Engineer: The target is a YceI family protein from Mucilaginibacter: MKTKLILLSLLCLSQTILLAQKKVAIDTKTSLLKWTGHAEIGTYAPSGTLNLWEGVVYLKGDEITAALLTVDMKSMKQENSDLVNHLKSEDFFDVEKYSVSTIKINSIRNGKAYGQITMKNKTQAFECPIAITKTGGELSVTGKAIIDRTKYGIIYNSGSFFSGLGDHAIKNTFDVAFNIVVNL

The starting design is a 67-residue minibinder: SLFKSEKQAERFMNLYEKKHPKEFQKALKLAERIAKKGVENMTEEEQQQLISVQMDFKIVGINDENQ

Where do they meet?

Analyst: The binder's first two helices gather around the target's leucine-rich N-terminal helix. Its third helix also lies across the target's strands, by K60, L68, T102 and K104. All structures and binding effects here are computed, with none measured in a laboratory.

Engineer: Call the best design so far the template. Its I62, in helix 3, touches the target's V100 and T102. Does it bind better with I to L at position 62?

Analyst: Yes, better, by prediction, and this becomes the template. Leucine keeps V100 but loses T102, so contacts don't explain the gain. Leucine's greater preference for helices may contribute.

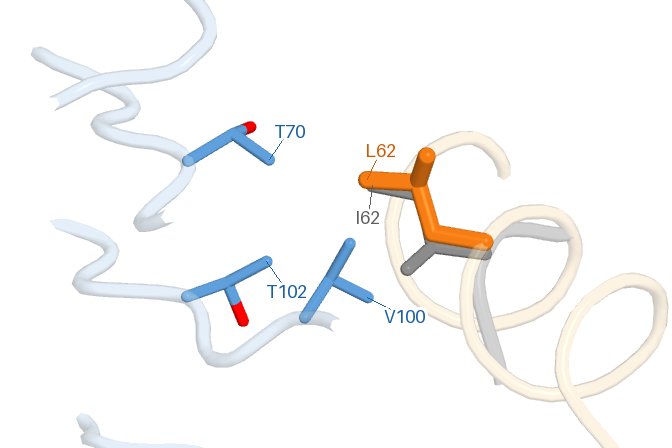
I to L at position 62 near the target's T70, V100 and T102, with the old side chain gray, the new one orange and target residues blue. Each close-up shows one of several predicted models, with close polar atoms joined by dashes; the text goes by what most predictions agree on, which may be fewer bonds.

Engineer: Binder L62 touches target V100, and binder N66 hydrogen-bonds to target S99. How does a mutant with L to I at position 62 and N to A at position 66 compare?

Analyst: It is predicted to bind more weakly. Isoleucine regains target T102, but alanine only grazes K97 and S99. Undoing the earlier gain and losing the hydrogen bond could both matter.

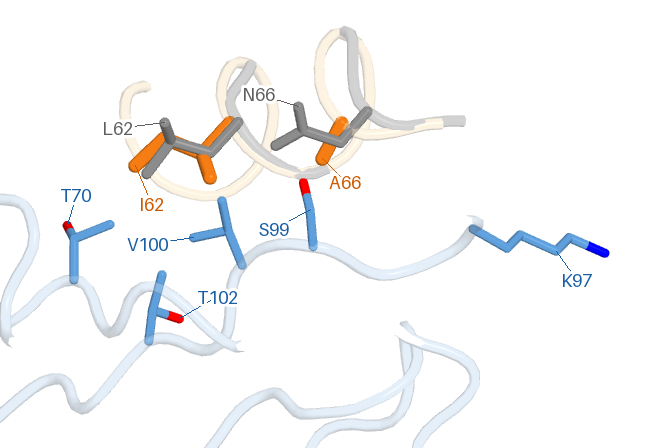
L to I at position 62 and N to A at position 66, near target S99, V100 and T102.

Engineer: Binder I34 rests against target L10, and binder S52 hydrogen-bonds to target K104. Will I to Y at position 34 with S to Q at position 52 engage the target more strongly?

Analyst: No, less strongly in the model. Tyrosine finds no lasting contact, and glutamine bonds to target N106 instead of K104. Either loss could be responsible.

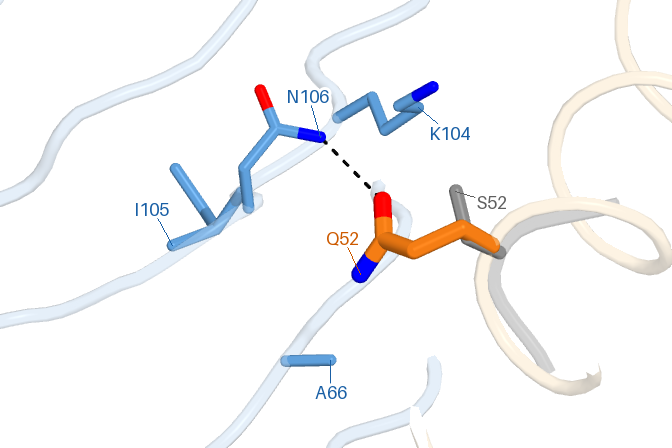
S to Q at position 52, near target K104 and N106.

Engineer: Binder K19 hydrogen-bonds to target N121, and binder A27 sits against target L7. Can K to N at position 19 with A to W at position 27 be considered beneficial?

Analyst: No, the pair is predicted to be highly detrimental. Asparagine loses N121, tryptophan merely brushes target L10, and neighboring helix 2 residues lose target K4 and I6. The large ring may force the helices apart, though neither change is isolated.

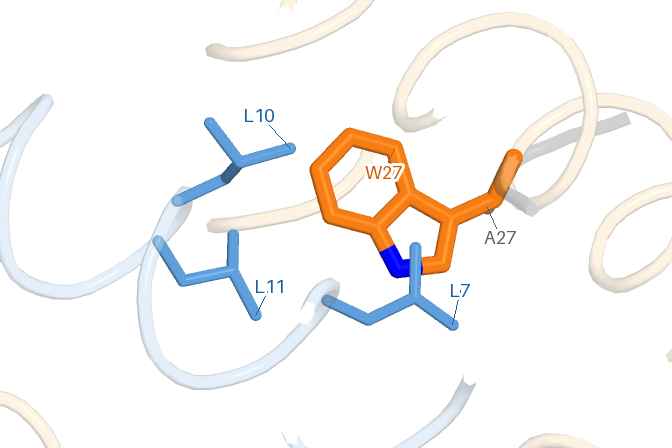
A to W at position 27, near target L7, L10 and L11.

Engineer: Binder Q48 hydrogen-bonds to the backbone of target T65. Suppose I claim that Q to N at position 48 makes a better binder.

Analyst: I disagree; it's predicted to be about equal, so the template stays. The shorter amide bonds to target Q21, apparently an even trade.

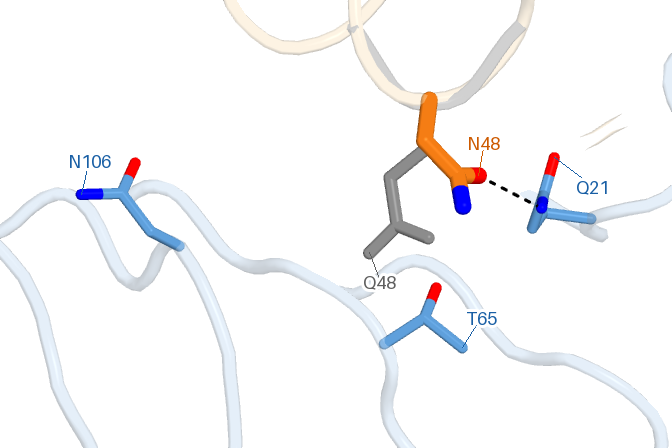
Q to N at position 48, near target Q21 and T65.

Engineer: Binder E17, in helix 1, forms a salt bridge with target K4. Does E to Y at position 17 help, hurt or make no difference?

Analyst: It hurts badly, as modelled. Tyrosine lies against target L7, while binder E10 picks up the bridge to K4 and binder M13 loses target L8. This suggests the original charge pair helps position helix 1 in a way the substitute bridge cannot.

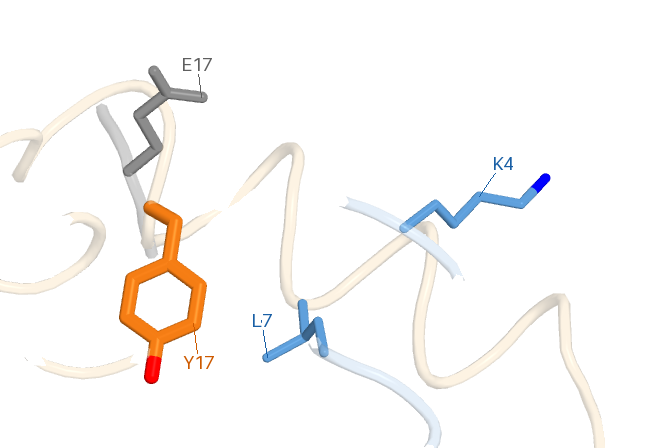
E to Y at position 17, near target K4 and L7.

Engineer: Binder A35, in helix 2, touches target I6. Is binding better with A to G at position 35?

Analyst: No, it is expected to be about the same. Glycine hardly reaches I6, so alanine's methyl group probably contributes little.

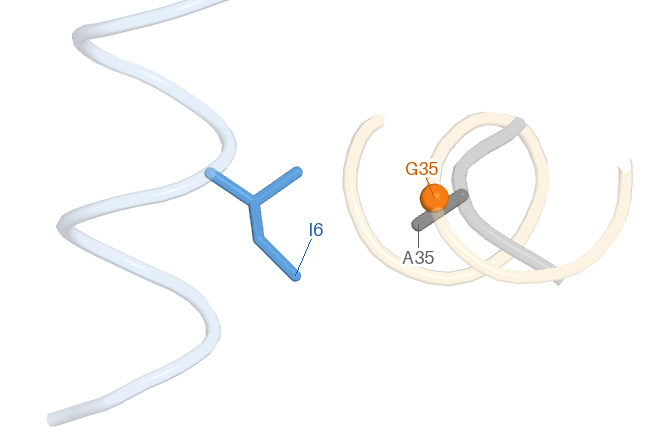
A to G at position 35, near target I6.

Engineer: Binder L2 contacts target L11 and Q15, while binder I59 nestles among target L68, T102, K104 and T118. Describe the effect of L to M at position 2 with I to M at position 59.

Analyst: Predicted binding is far weaker. The methionines keep those neighbors except T118, so contacts explain little. A flexible chain may fit the sheet less snugly than branched isoleucine, but position 2 could also be responsible.

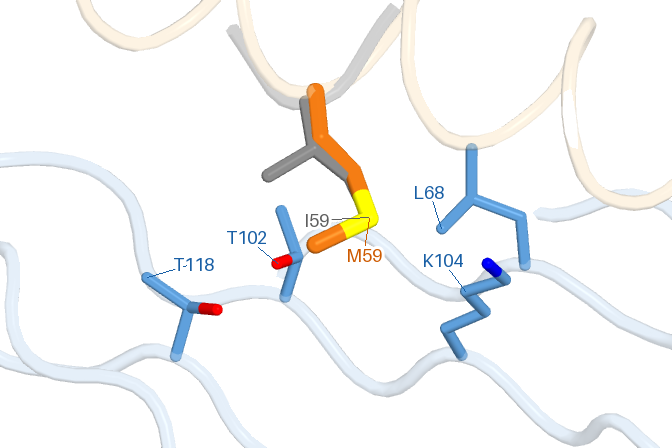
I to M at position 59, near target L68, T102, K104 and T118.

Engineer: Binder S52 hydrogen-bonds to target K104, and binder Q54 to target S14 and Y58. Will S to D at position 52 with Q to L at position 54 strengthen engagement?

Analyst: No, it should engage about as strongly, and the template stands. Aspartate forms a salt bridge with target K104 and bonds to N106. Leucine swaps hydrogen bonds for packing against target L11 and Q15. Both may be tolerated, or their effects may cancel.

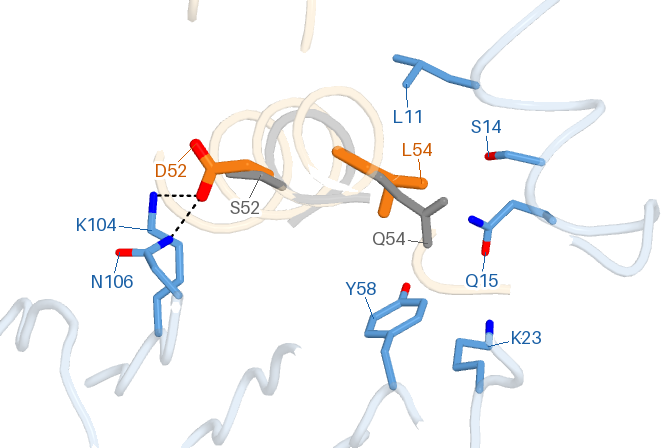
S to D at position 52 and Q to L at position 54, near target L11, Q15, K104 and N106.

Engineer: Binder A27 lies against target L7. Is A to I at position 27 beneficial?

Analyst: No, it is predicted to be detrimental. Isoleucine holds no stable contact, and binder A31 loses target I6. Together with the tryptophan mutant, this suggests there is room only for a small side chain.

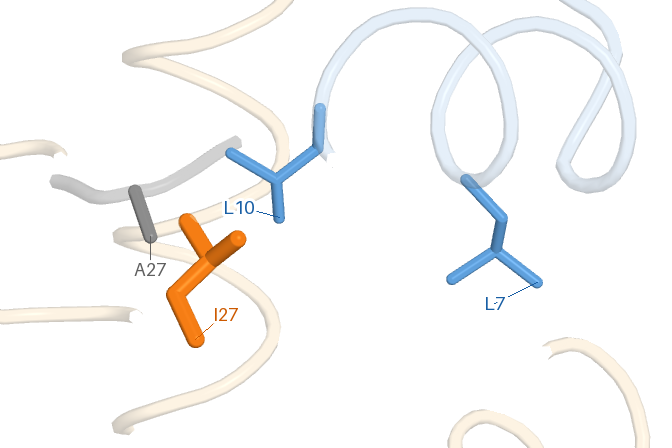
A to I at position 27, near target L7 and L10.

Engineer: Binder E44 forms a salt bridge with target K60. Would you agree that E to D at position 44 improves binding?

Analyst: I disagree; the two are computed to be about equal. Aspartate keeps the bridge, so charge seems to matter more than length here.

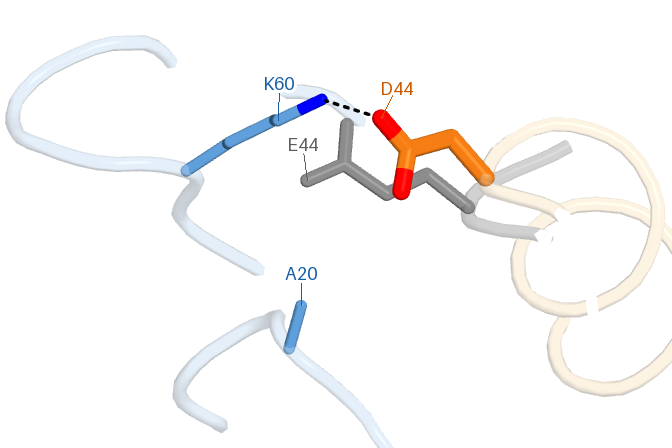
E to D at position 44, near target A20 and K60.

Engineer: Binder N14 only skims target K4, while binder I51 fits against target L19, Q21 and Y58. How do you rate N to D at position 14 with I to Y at position 51?

Analyst: The pair hurts predicted binding severely. The model cannot place this mutant reliably, so its contacts are unknown. Tyrosine may overfill isoleucine's space, but that is conjecture.

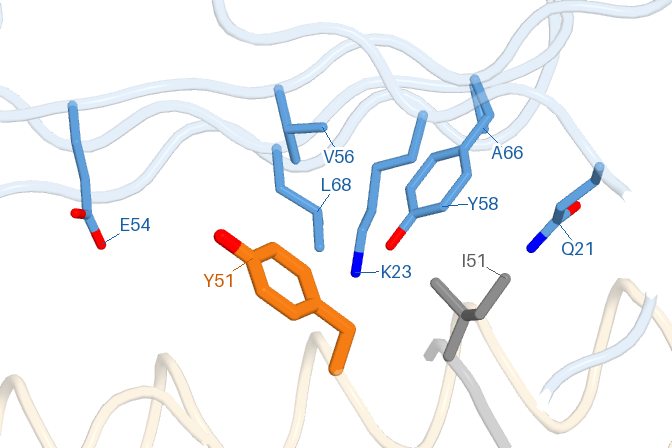
I to Y at position 51, near target Q21 and Y58.

Engineer: Binder A35 touches target I6. Binder K58 forms a salt bridge with target E54 and leans on L68. Is binding better with A to V at position 35 and K to Y at position 58?

Analyst: Yes, it is predicted to be better, and both changes enter the template. Valine keeps I6, while tyrosine hydrogen-bonds to E54 and lies against both it and L68. The ring plausibly covers more of the sheet while retaining a polar partner, though valine may share the credit. The binder's N-terminal contacts also rearrange.

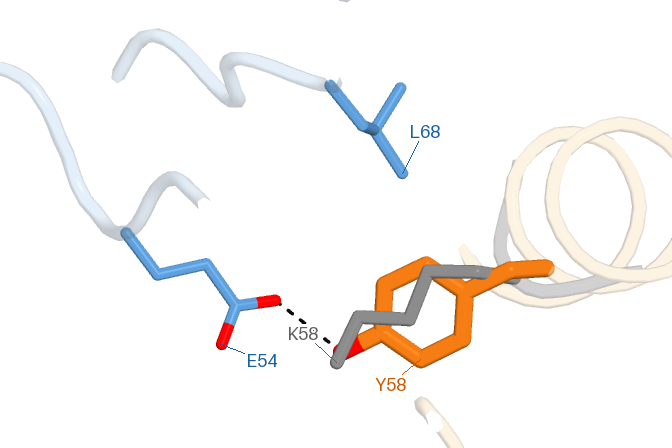
K to Y at position 58, near target E54 and L68.

Engineer: Binder E23 has no consistent target contact, and binder N63 just brushes target V100, T118 and N121. How does E to D at position 23 with N to H at position 63 compare?

Analyst: It is predicted to bind more tightly and becomes the template. Aspartate stays clear of the target. Histidine settles against target V100, S101, T102 and T118, hydrogen-bonding to T102. Its flat, polar ring seems suited to this threonine-bearing surface, although the changes aren't separated.

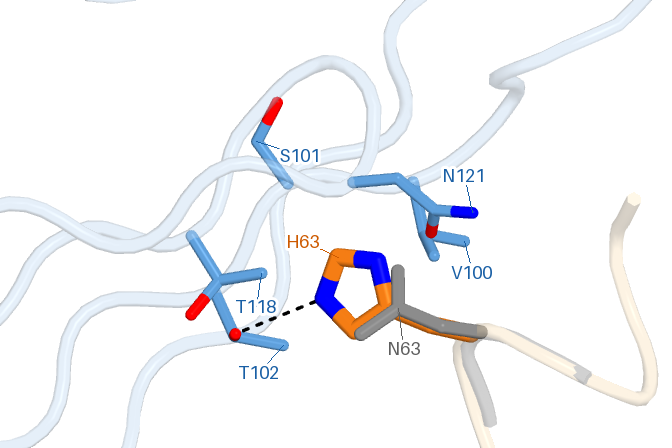
N to H at position 63, near target V100, S101, T102 and T118.

Engineer: Binder M13 touches target K4, L7 and L8, and the binder's loop residue M42 touches target L18. Will M to Y at position 13 with M to L at position 42 engage more strongly?

Analyst: No, far less strongly, by prediction. Tyrosine leaves target K4 and L7 for L5, L8 and S9, and leucine loses L18. Despite new hydrogen bonds, the ring may shift how the helices meet; the loop change could matter too.

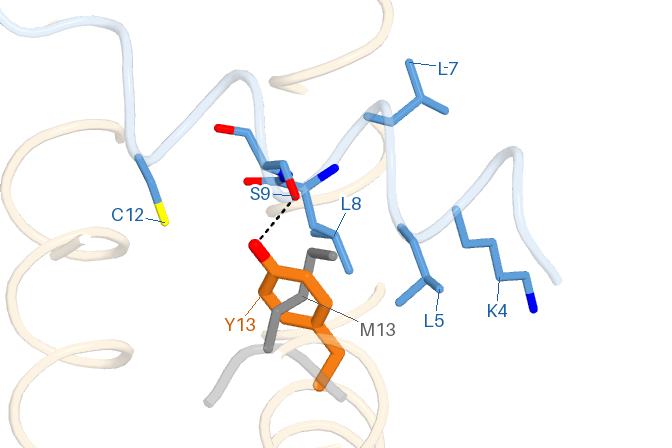
M to Y at position 13, near target K4, L5, L7, L8 and S9.

Engineer: Binder I59 contacts target L68, T102 and K104, and binder H63 covers the patch around T102. Are I to L at position 59 and H to Q at position 63 beneficial together?

Analyst: No, they are modelled as strongly detrimental. Leucine keeps the same neighbors, but glutamine leaves the patch for target N121. Losing histidine's contacts is a likely cause, though leucine's shape may also fit poorly.

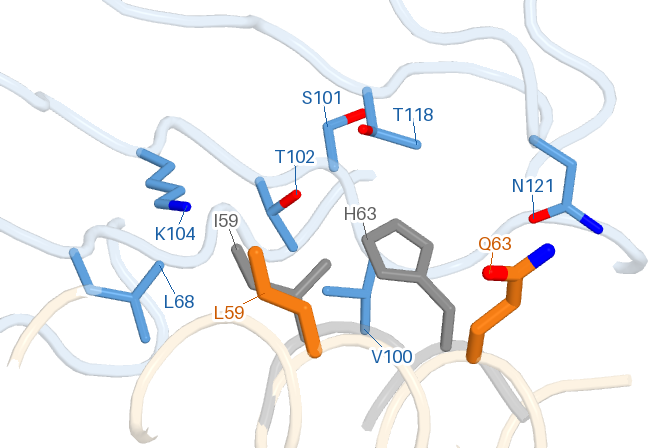
I to L at position 59 and H to Q at position 63, near target L68, T102, K104 and N121.

Engineer: Binder M42 touches target L18, and binder E44 pairs with target K60. Say I claim that M to L at position 42 with E to R at position 44 binds better.

Analyst: I disagree; it is predicted to bind much worse. Leucine again loses L18, and arginine puts a positive charge beside K60. Repulsion is plausible, especially as the L18 contact also vanishes in neutral mutants, but neither change is isolated.

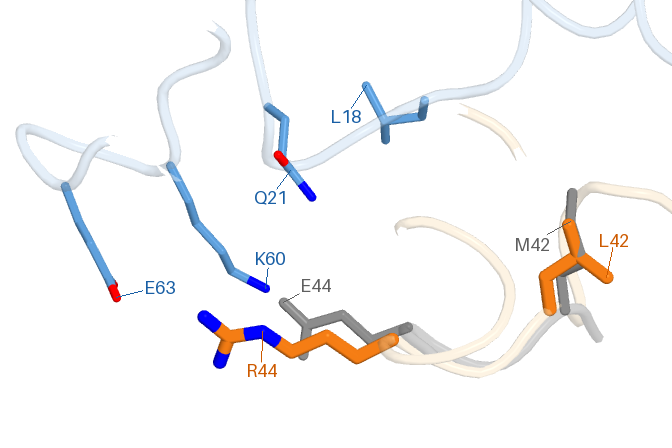
M to L at position 42 and E to R at position 44, near target L18 and K60.

Engineer: Which design comes out best overall?

Analyst: The template carrying D23, V35, Y58, L62 and H63. It has a confidently modelled interface and is predicted to bind far better than the start: SLFKSEKQAERFMNLYEKKHPKDFQKALKLAERIVKKGVENMTEEEQQQLISVQMDFYIVGLHDENQ

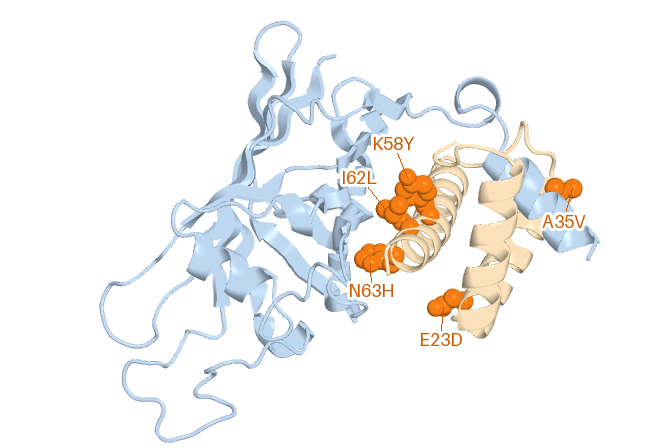
The whole final complex, with the target pale blue, the binder pale orange and side chains that differ from the start as orange spheres.

Engineer: What does this target want from a binder?

Analyst: Along the target's N-terminal helix, the predictions favor a close hydrophobic fit, with a small residue at binder position 27 and an acid at 17 facing target K4. The best design also keeps binder M13 and I34 there.

Across the sheet, they favor leucine at binder position 62 and, on evidence from paired changes, isoleucine at 51 and 59, tyrosine at 58 and histidine at 63. Either acid serves at 44, opposite target K60. Binder positions 35 and 48 tolerate the small changes tried.

They disfavor bulk at binder position 27 and tyrosine at 17. Less certainly, they argue against tyrosine at 13, 34 or 51, leucine at 42, and a positive charge facing target K60.